The target is a Uma2 family endonuclease from Oscillospiraceae: MAAPISGSCERIEGERVCLDVPTTSHQLVLAELIRQLTNFLEGKPCRAIPAPFEVCLFEKNTVVQPDITVICDKSKLNERGCKGAPEMVVEIISPGSLRHDRLVKFNLYQRAGVRELWLVDLASSSIEVFLLKDGLLLLHEVYTSKDTAKVNSLEGCYIEVNKVFM

The starting antibody Fv, numbered sequentially along each chain: VH: QVQLKESGPGLVQPSQTLSLTCTVSGFELKYFRMNWVRQATGRGLEWMGGVVGKKFTKYNSALKSRLTITRDTSKSQVFLKMHSLQSEDTATYYCARGDLFAIGFGIGMGAWGQGTTVTVSS VL: DIQMTQSPASLSASLGETVTIECRASEDIYGFLAWYQQKPGKSPQLLIYNADELNTGVPSRFSGSGSGTQYSLKINSLQSEDVASYFCQHGLNYIATFGGGTKLELK

Predicted complex (target, then binder):
């Protein structure tokens, strides 16, 4: 997001944080991930929702906009977004936001009880999968373009990683 | 009690293959990045490579052509295999556990073994 | 490959002095930098991670700072047990490259 800001901002513990404008590479990765997820979810109760989409993790003081939000508990959905922790979150990370996204947002998702977190690293063409265990998001696997990645929150769902980074 | 212990030969001849084992305890190996780092006498630290997840590996570009790092999480072991040893490969070899695992990857090695010295004699 | 240049290569200082060790990366490393202390005959010990966060058990007289390509380790009120070699290391993209090291000695 350049100045003027085009409307993608988060609130993290009361502080407003505005997001950079996504690159073409970011948007192509997002589109392909959404395509594969929504194809799998056809006729199923879970939903995969791309940004912009507000997720309220801790009352009104912490509202994030994940690149993809996967919600299976429809009681969490309202007209303004998701209330509480979704089952899964995907963040597509560029080099410029790497430290804050990996430290600040990672800890927010862990504290909120997000069960599966995907960090999609554009620079390395990799997908890191973290699963919640005993209150901690633990690294489960790192996938590259030669892999098929399991979506642990969606029984039988696999992502063709080579298509994500084309 | 996090513990890492390197084991392998102390003396190897040139052109041979080095095989080292790092045996760990006090943590679940599968959740951590594991690294091999070496240090020749009077020299600095040289990262050799690391492994994350099942088979995701990265290597020092200078060593990549002759280095393989693997692990067996069921045995709590990490392995280093390096071919075509030369006298310049004489060093102390450390295994090190990367990163506080809540933070992800690539930001430090918080637990180290005591190291094992390998001499490549002519 | 990202290169790490550490300065000075050696440093002499008196007890109680404040010392600073510099580390420069050839490219932006976004704060993914660690500092290590190594005493003779011992394994390295992690001091600082994420450029400025103290590892557990590290005395508060150690501090890290920096961003982009420029980073520093500062030791306030030098103690005799701080005599060691110090190394920086970047951790970007699953690569871990060390700087050349700084040997710290007492005057």
């Amino acid at each position: 997001m350049a100045a003027p800001i085009s409307g993608s901002c988060e609130r993290i513990e009361g502080e407003r944080v505005c997001l950079d404008v996504p690159t073409t590479s970011h948007q192509l990765v997002l589109a392909e991930l959404i395509r594969q997820l929504t194809n799998f979810l056809e006729g199923k109760p879970c939903r995969a929702i791309p940004a912009p989409f507000e997720v309220c993790l801790f009352e009104k003081n912490t509202v994030v906009q994940p690149d993809i939000t996967v919600i299976c508990d429809k009681s969490k959905l309202n007209e303004r977004g998701c209330k509480g922790a979704p089952e899964m979150v995907v963040e597509i990370i560029s080099p410029g936001s790497l430290r804050h996204d990996r430290l600040v947002k990672f800890n927010l998702y862990q504290r909120a009880g997000v069960r599966e977190l995907w960090l999609v690293d554009l620079a390395s063409s990799s997908i890191e999968v973290f699963l919640l265990k005993d209150g901690l998001l633990l690294l489960h696997e790192v996938y590259t373009s030669k892999d098929t990645a399991k979506v642990n929150s969606l029984e039988g769902c696999y992502i063709e990683v080579n298509k994500v980074f084309m | 009690q996090v513990q890492l212990k390197e084991s392998g030969p102390g003396l190897v001849q040139p052109s041979q293959t080095l095989s080292l084992t790092c045996t760990v305890s006090g943590f679940e190996l599968k959740y951590f990045r594991m690294n091999w780092v070496r240090q020749a006498t009077g020299r600095g630290l040289e990262w050799m490579g690391g492994v994350v997840g099942k088979k995701f590996t990265k290597y020092n570009s200078a060593l990549k052509s002759r280095l393989t790092i693997t692990r067996d999480t069921s045995k709590s072991q990490v392995f280093l295999k390096m071919h075509s040893l030369q006298s310049e490969d004489t060093a102390t070899y450390y295994c090190a556990r990367g990163d506080l695992f809540a933070i992800g990857f690539g930001i430090g090695m918080g637990a180290w073994g005591q190291g094992t010295t390998v001499t490549v004699s002519s | 490959d990202i290169q790490m240049t550490q300065s000075p290569a050696s440093l002499s200082a008196s007890l109680g002095e404040t010392v600073t060790i510099e580390c420069r990366a050839s490219e932006d490393i976004y704060g993914f930098l660690a500092w290590y202390q190594q005493k003779p005959g011992k394994s390295p010990q992690l001091l600082i991670y994420n450029a400025d966060e103290l590892n557990t058990g590290v005395p508060s007289r150690f501090s890290g700072s920096g961003s982009g390509t420029q980073y520093s380790l500062k030791i306030n009120s030098l103690q005799s047990e701080d005599v060691a070699s110090y190394f920086c290391q970047h951790g970007l993209n699953y690569i871990a490259t060390f700087g050349g090291g700084t040997k710290l000695e007492l005057k």

The structures and effects described here are a model's predictions, and none has been checked by experiment.

## Mutant 1

What does VH Y31D + VH G104A + VL E53G do to the starting design?

Prediction: Binding is expected to weaken. In CDR-H1, VH D31 swaps tyrosine's hydrogen bond to target K133 for a salt bridge and still touches target L138, though aspartate offers leucine little nonpolar surface. VH A104 only grazes the target, and VL position 53 stays out of contact. The starting design remains the template.

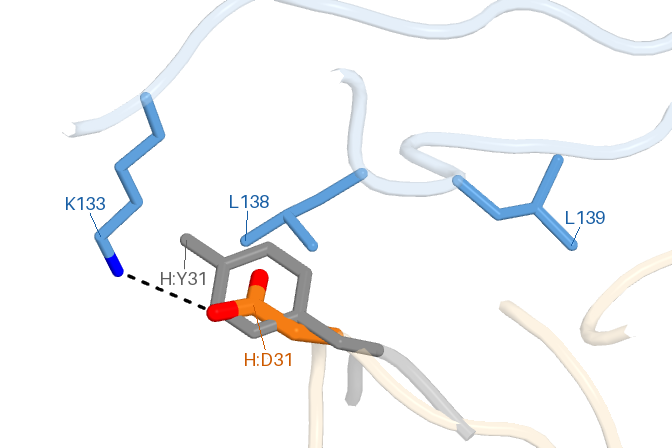
VH Y31D near target K133, L138 and L139, with the old side chain gray, the new one orange and target residues blue. The close-ups each come from a single predicted structure, whose polar contacts are dashed; the text follows the consensus of the predictions, so the two can differ.

## Mutant 2

How does VH F105N + VL Y30F + VL G31L fare?

Prediction: The effect is negative. VH F105 in CDR-H3 rests against target R102, a contact the smaller asparagine mostly loses. In CDR-L1, VL F30 keeps target P95 but exchanges L98 for G96, while VL L31 leans on target R99 without the backbone hydrogen bond that glycine made.

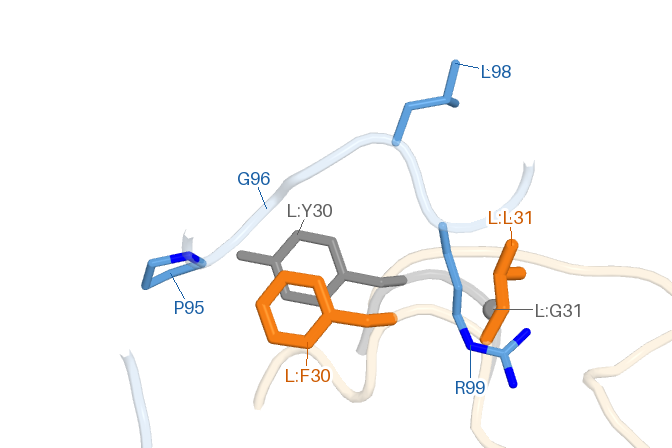
VL Y30F + VL G31L with target P95, G96, L98 and R99.

## Mutant 3

What comes of VH G53R + VL E53N?

Prediction: The pair is computed to be strongly unfavorable. VH G53 in CDR-H2 only brushes target E141, whereas arginine forms a salt bridge with it and a hydrogen bond to the backbone of target H140. VL position 53 makes no steady contact either way. These attractive new contacts leave the loss unexplained.

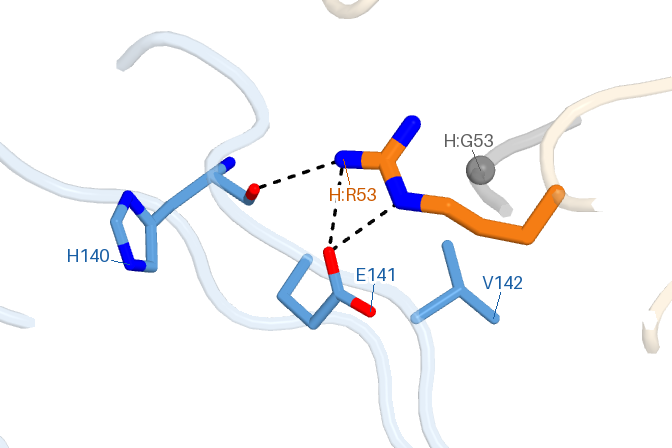
VH G53R by target H140, E141 and V142, with the old binder overlaid on the new pose.

## Mutant 4

What happens with VH G98N + VH G104S, both in CDR-H3?

Prediction: Together they are expected to help. VH N98 has no steady target contact and VH S104 only grazes target R102, but neighboring VH F105 gains a hydrophobic contact with target L103. Replacing flexible glycines may steady the loop. This mutant becomes the template.

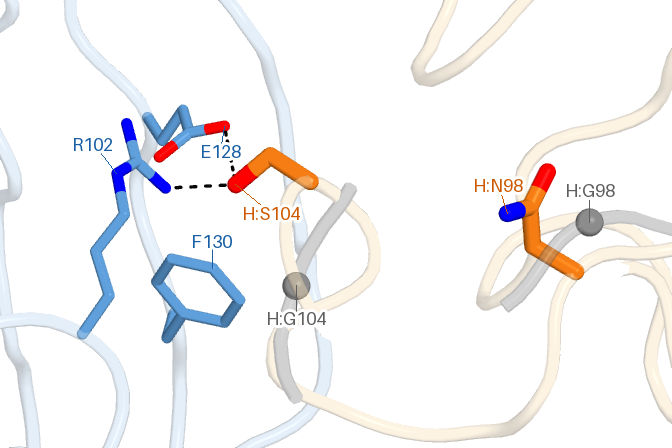
VH G104S + VH G98N with target R102, E128 and F130.

## Mutant 5

Where does VH G53L + VH S104N lead?

Prediction: Predicted binding is weaker. VH N104 adds hydrogen bonds to target R102 and E128, and VH L53 settles against target L139, E141 and V142. However, VH V52 loses target L139, and VH K54 loses target E141, including a backbone hydrogen bond. The leucine seems to displace its neighbors.

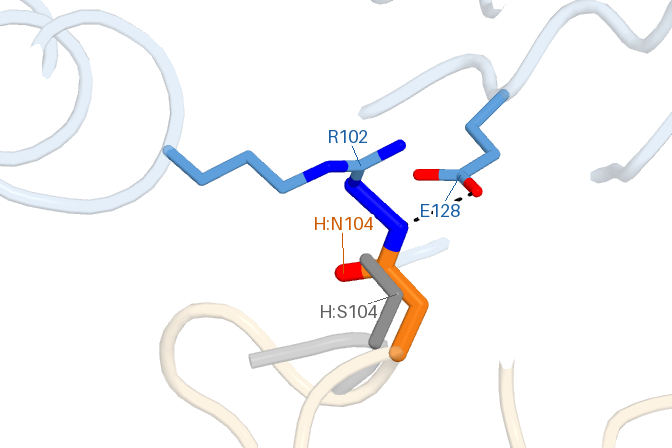
VH S104N beside target R102 and E128.

## Mutant 6

What is the effect of VH S104K + VL N93D?

Prediction: It is expected to hurt. VH K104, like serine, scarcely reaches target R102. In CDR-L3, VL D93 puts a negative charge close to target D121, where the asparagine was neutral, so repulsion is a plausible cause.

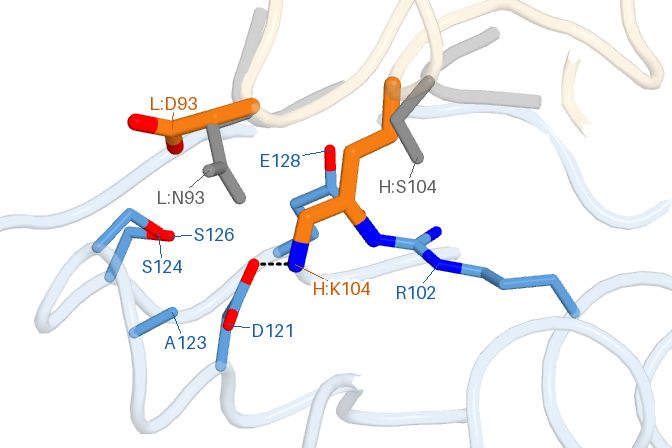
VH S104K + VL N93D among target R102, D121, A123, S124 and E128.

## Mutant 7

How does VH E28S + VL N50E compare with the template?

Prediction: These substitutions are predicted to impair binding. Serine cannot keep the salt bridge from VH E28 to target K133, and VH Y31 loses its hydrogen bond to the same lysine. In CDR-L2, VL E50 presses against target L103, a poor partner for a charge, while VH F105 loses that leucine.

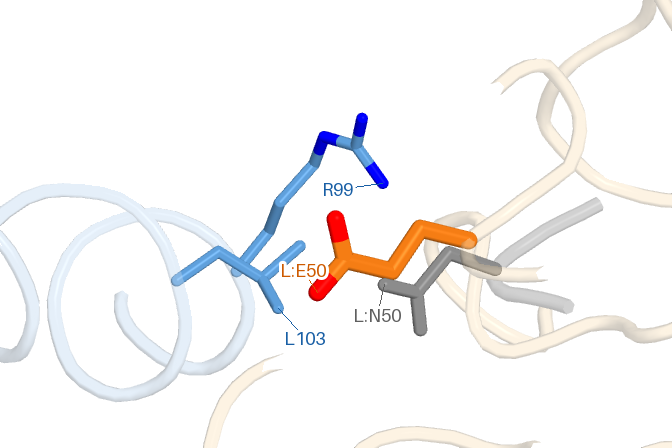
VL N50E next to target R99 and L103.

## Mutant 8

What follows from VH R33M + VH F101G + VL F32G?

Prediction: The combination is computed to be favorable. VH F101 largely gives up target F106, VL F32 gives up target L98 and R99, and VH position 33 remains out of contact. Elsewhere, VH A102 now meets target R102, VH I103 meets E128 and VL L92 meets L98, although the VH E28 salt bridge and the VH F105 contact with target L103 disappear.

Removing bulky rings may let the loops sit differently, but no substitution can be credited alone. All three enter the template.

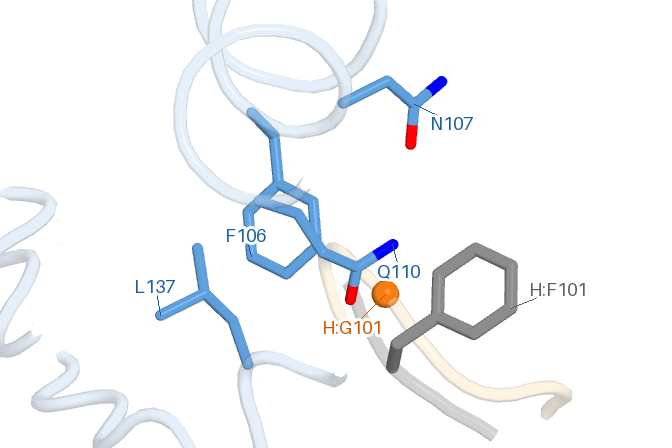
VH F101G with target F106, N107, Q110 and L137.

## Mutant 9

What does VH F105D + VL Y30V + VL Y94H do?

Prediction: Predicted binding is much weaker, and the pose shifts. VH D105 gains a salt bridge to target R99 but surrenders the ring's broad contact with L98, R99 and R102. VL V30 loses target P95. VL H94 keeps a hydrogen bond to target E128, but lacks tyrosine's bond to S126 and its fit against S124. The new charge pair apparently cannot make up for the lost surface.

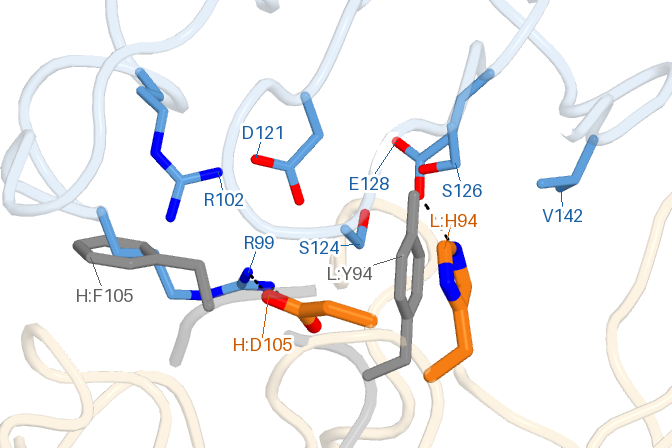
VL Y94H + VH F105D with target R99, R102, S124, S126 and E128.

## Mutant 10

How does VH Y31L + VH G53K turn out?

Prediction: The effect is strongly negative. VH L31 preserves the contact with target L138. VH K53 hydrogen-bonds to the backbone of target H140, but VH K54 lets go of target E141, and VH I103 of target E128. A long side chain at VH position 53 may disturb how CDR-H2 lies against the target strand.

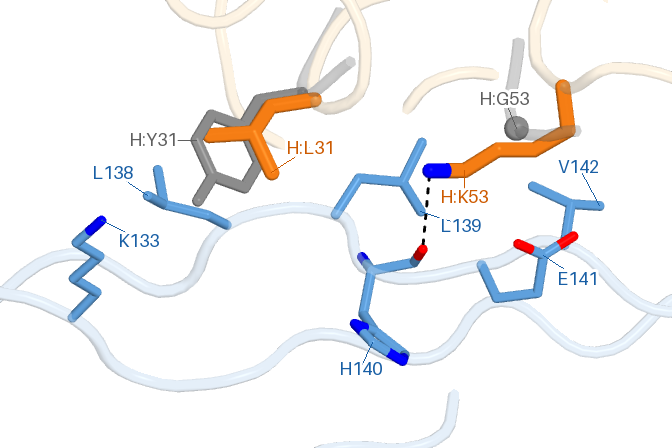
VH Y31L + VH G53K near target K133, L138, H140 and E141.

## Mutant 11

What about VH V52A + VH K54R, both in CDR-H2?

Prediction: This pair is predicted to improve binding. VH R54 keeps lysine's contact and backbone hydrogen bond with target E141. The smaller VH A52 only skims target L139 and V142, and VL L92 loses target L98, so the contacts do not account for the gain. Both substitutions are carried into the template.

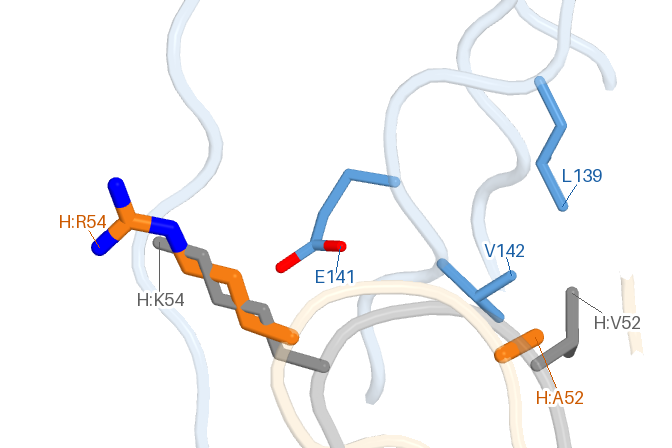
VH K54R + VH V52A alongside target L139, E141 and V142.

## Mutant 12

What results from VH E28S + VH Y31E + VH G53D?

Prediction: The set is expected to hurt badly. In the template, VH E28 and Y31 both engage target K133, and VH G53 lies near the acidic target E141, which could repel an aspartate. The mutant cannot be placed on the target with confidence, so its contacts are unknown and this explanation is tentative.

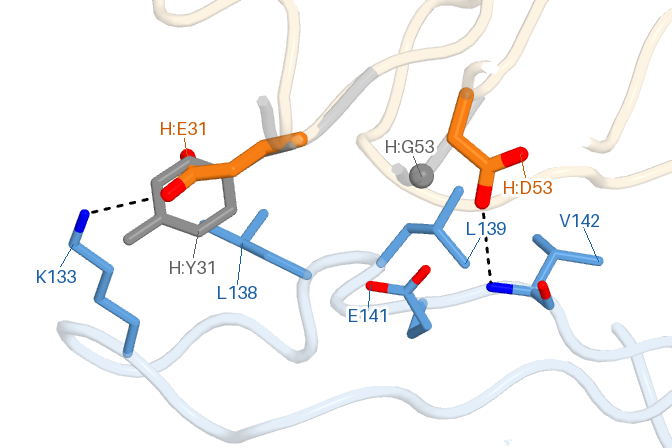
VH Y31E + VH G53D with target K133, L138 and E141.

## Mutant 13

What is the outcome of VH R54K + VH M109L?

Prediction: Predicted binding is essentially unchanged. Lysine holds target E141 as arginine does, fitting a hydrogen bond made through the backbone, and VH position 109 has no steady target contact. This hints that VH V52A mattered more in mutant 11, though VH M109L could mask a difference. The template keeps VH R54 and M109.

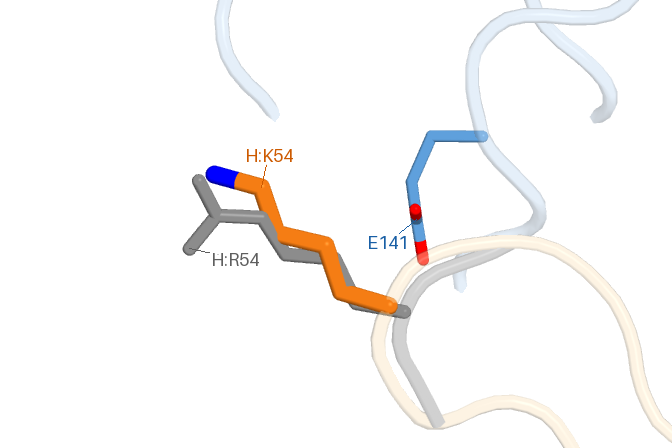
VH R54K beside target E141.

## Mutant 14

How does VH G101R + VL Y30N + VL N93E fare?

Prediction: Binding is predicted to be severely impaired. VL N30 loses the ring's snug fit against target P95 and L98. VL E93 touches target A123 and S124 but drops asparagine's hydrogen bond to S124. VH R101 merely grazes target L103, adding bulk and charge with little evident return.

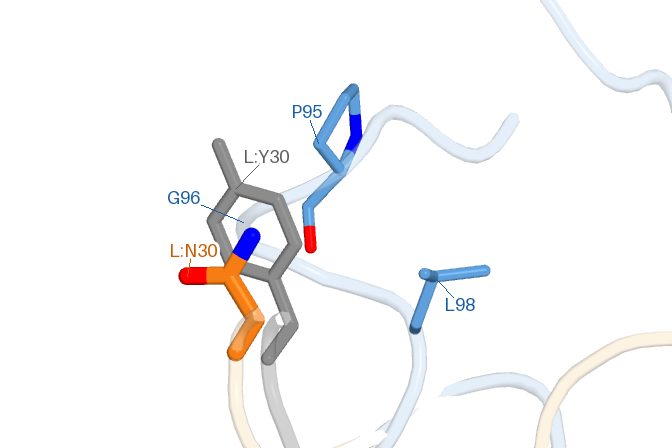
VL Y30N near target P95, G96 and L98.

## Mutant 15

What happens with VH S104L + VL Y94S?

Prediction: This pair is computed to be highly unfavorable. In the current template, VH S104 hydrogen-bonds to target D121 and E128, which leucine cannot do, though it still touches E128. VL S94 is too short to keep tyrosine's contacts with target S124, S126 and E128. VL N93 also loses its bond to target S124, and VH F105 slips off target R99. Stripping hydroxyl partners from this polar patch probably explains much of the drop.

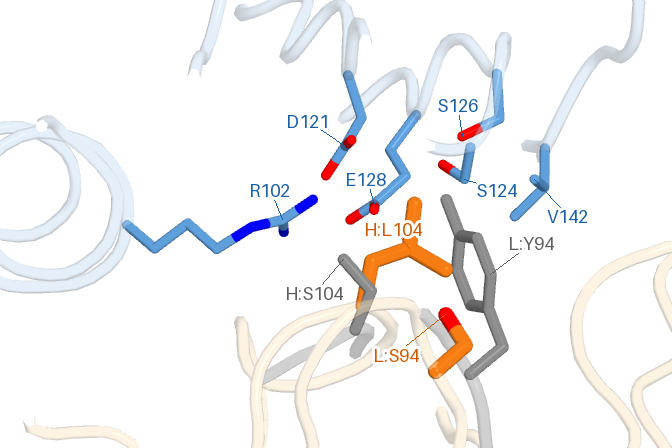
VH S104L + VL Y94S with target D121, S124, S126 and E128.

## Mutant 16

What does VH G53S + VL D52L do?

Prediction: The predicted effect is negative. VH S53 gains a hydrogen bond to target E141, but VH R54 loses its backbone bond to that residue. In CDR-L2, the uncharged VL L52 forfeits aspartate's salt bridge to target R99. The template stands.

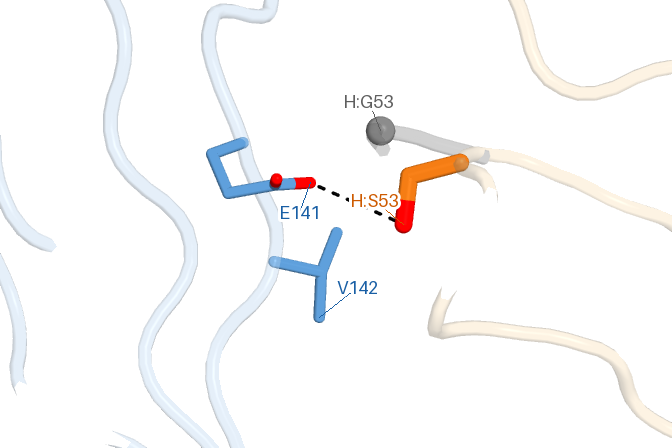
VH G53S next to target E141 and V142.

## What this target wants

The best design is mutant 11, with a confidently modelled interface and far stronger predicted binding than the start. It carries VH R33M + V52A + K54R + G98N + F101G + G104S and VL F32G.

Its sequence: VH: QVQLKESGPGLVQPSQTLSLTCTVSGFELKYFMMNWVRQATGRGLEWMGGVAGRKFTKYNSALKSRLTITRDTSKSQVFLKMHSLQSEDTATYYCARNDLGAISFGIGMGAWGQGTTVTVSS VL: DIQMTQSPASLSASLGETVTIECRASEDIYGGLAWYQQKPGKSPQLLIYNADELNTGVPSRFSGSGSGTQYSLKINSLQSEDVASYFCQHGLNYIATFGGGTKLELK

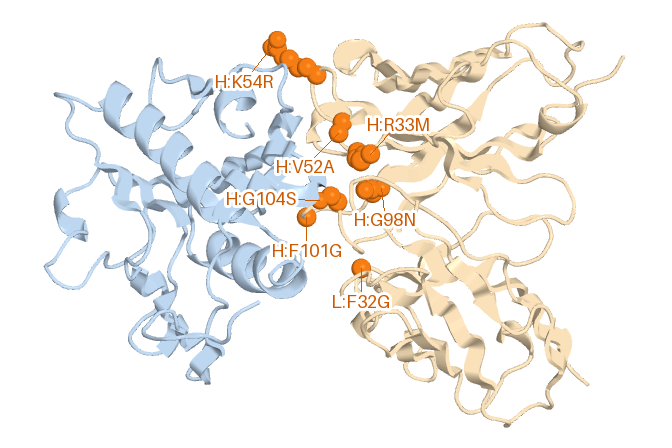
The whole final complex, with the target pale blue, the binder pale orange and side chains that differ from the start as orange spheres.

Since substitutions always came in groups, advice on single positions is inferred. Around the target helix bearing L98, R99 and R102, the predictions favor aromatic rings at VH 105 and VL 30, with tyrosine at the latter. Target R99 also takes a salt bridge from VL D52 and a backbone hydrogen bond from VL N50.

At the polar patch of target D121, S124, S126 and E128, they favor neutral hydrogen-bonding partners: a small serine at VH 104, asparagine at VL 93 and tyrosine at VL 94. Farther along, VH E28 and Y31 hold target K133, a basic residue at VH 54 lies against target E141, VH K55 pairs with target D147, and VH L100, I103 and F56 cover target L138, L139 and V142 respectively.

The predictions favor small residues at VH 52, VH 101 and VL 32, and above all glycine at VH 53, where every mutant with a side chain did worse, even when it added contacts. They argue against an acid at VL 93, a bulky residue at VH 104, and trading the rings at VH 31, VH 105, VL 30 or VL 94 for smaller side chains, even to gain a salt bridge.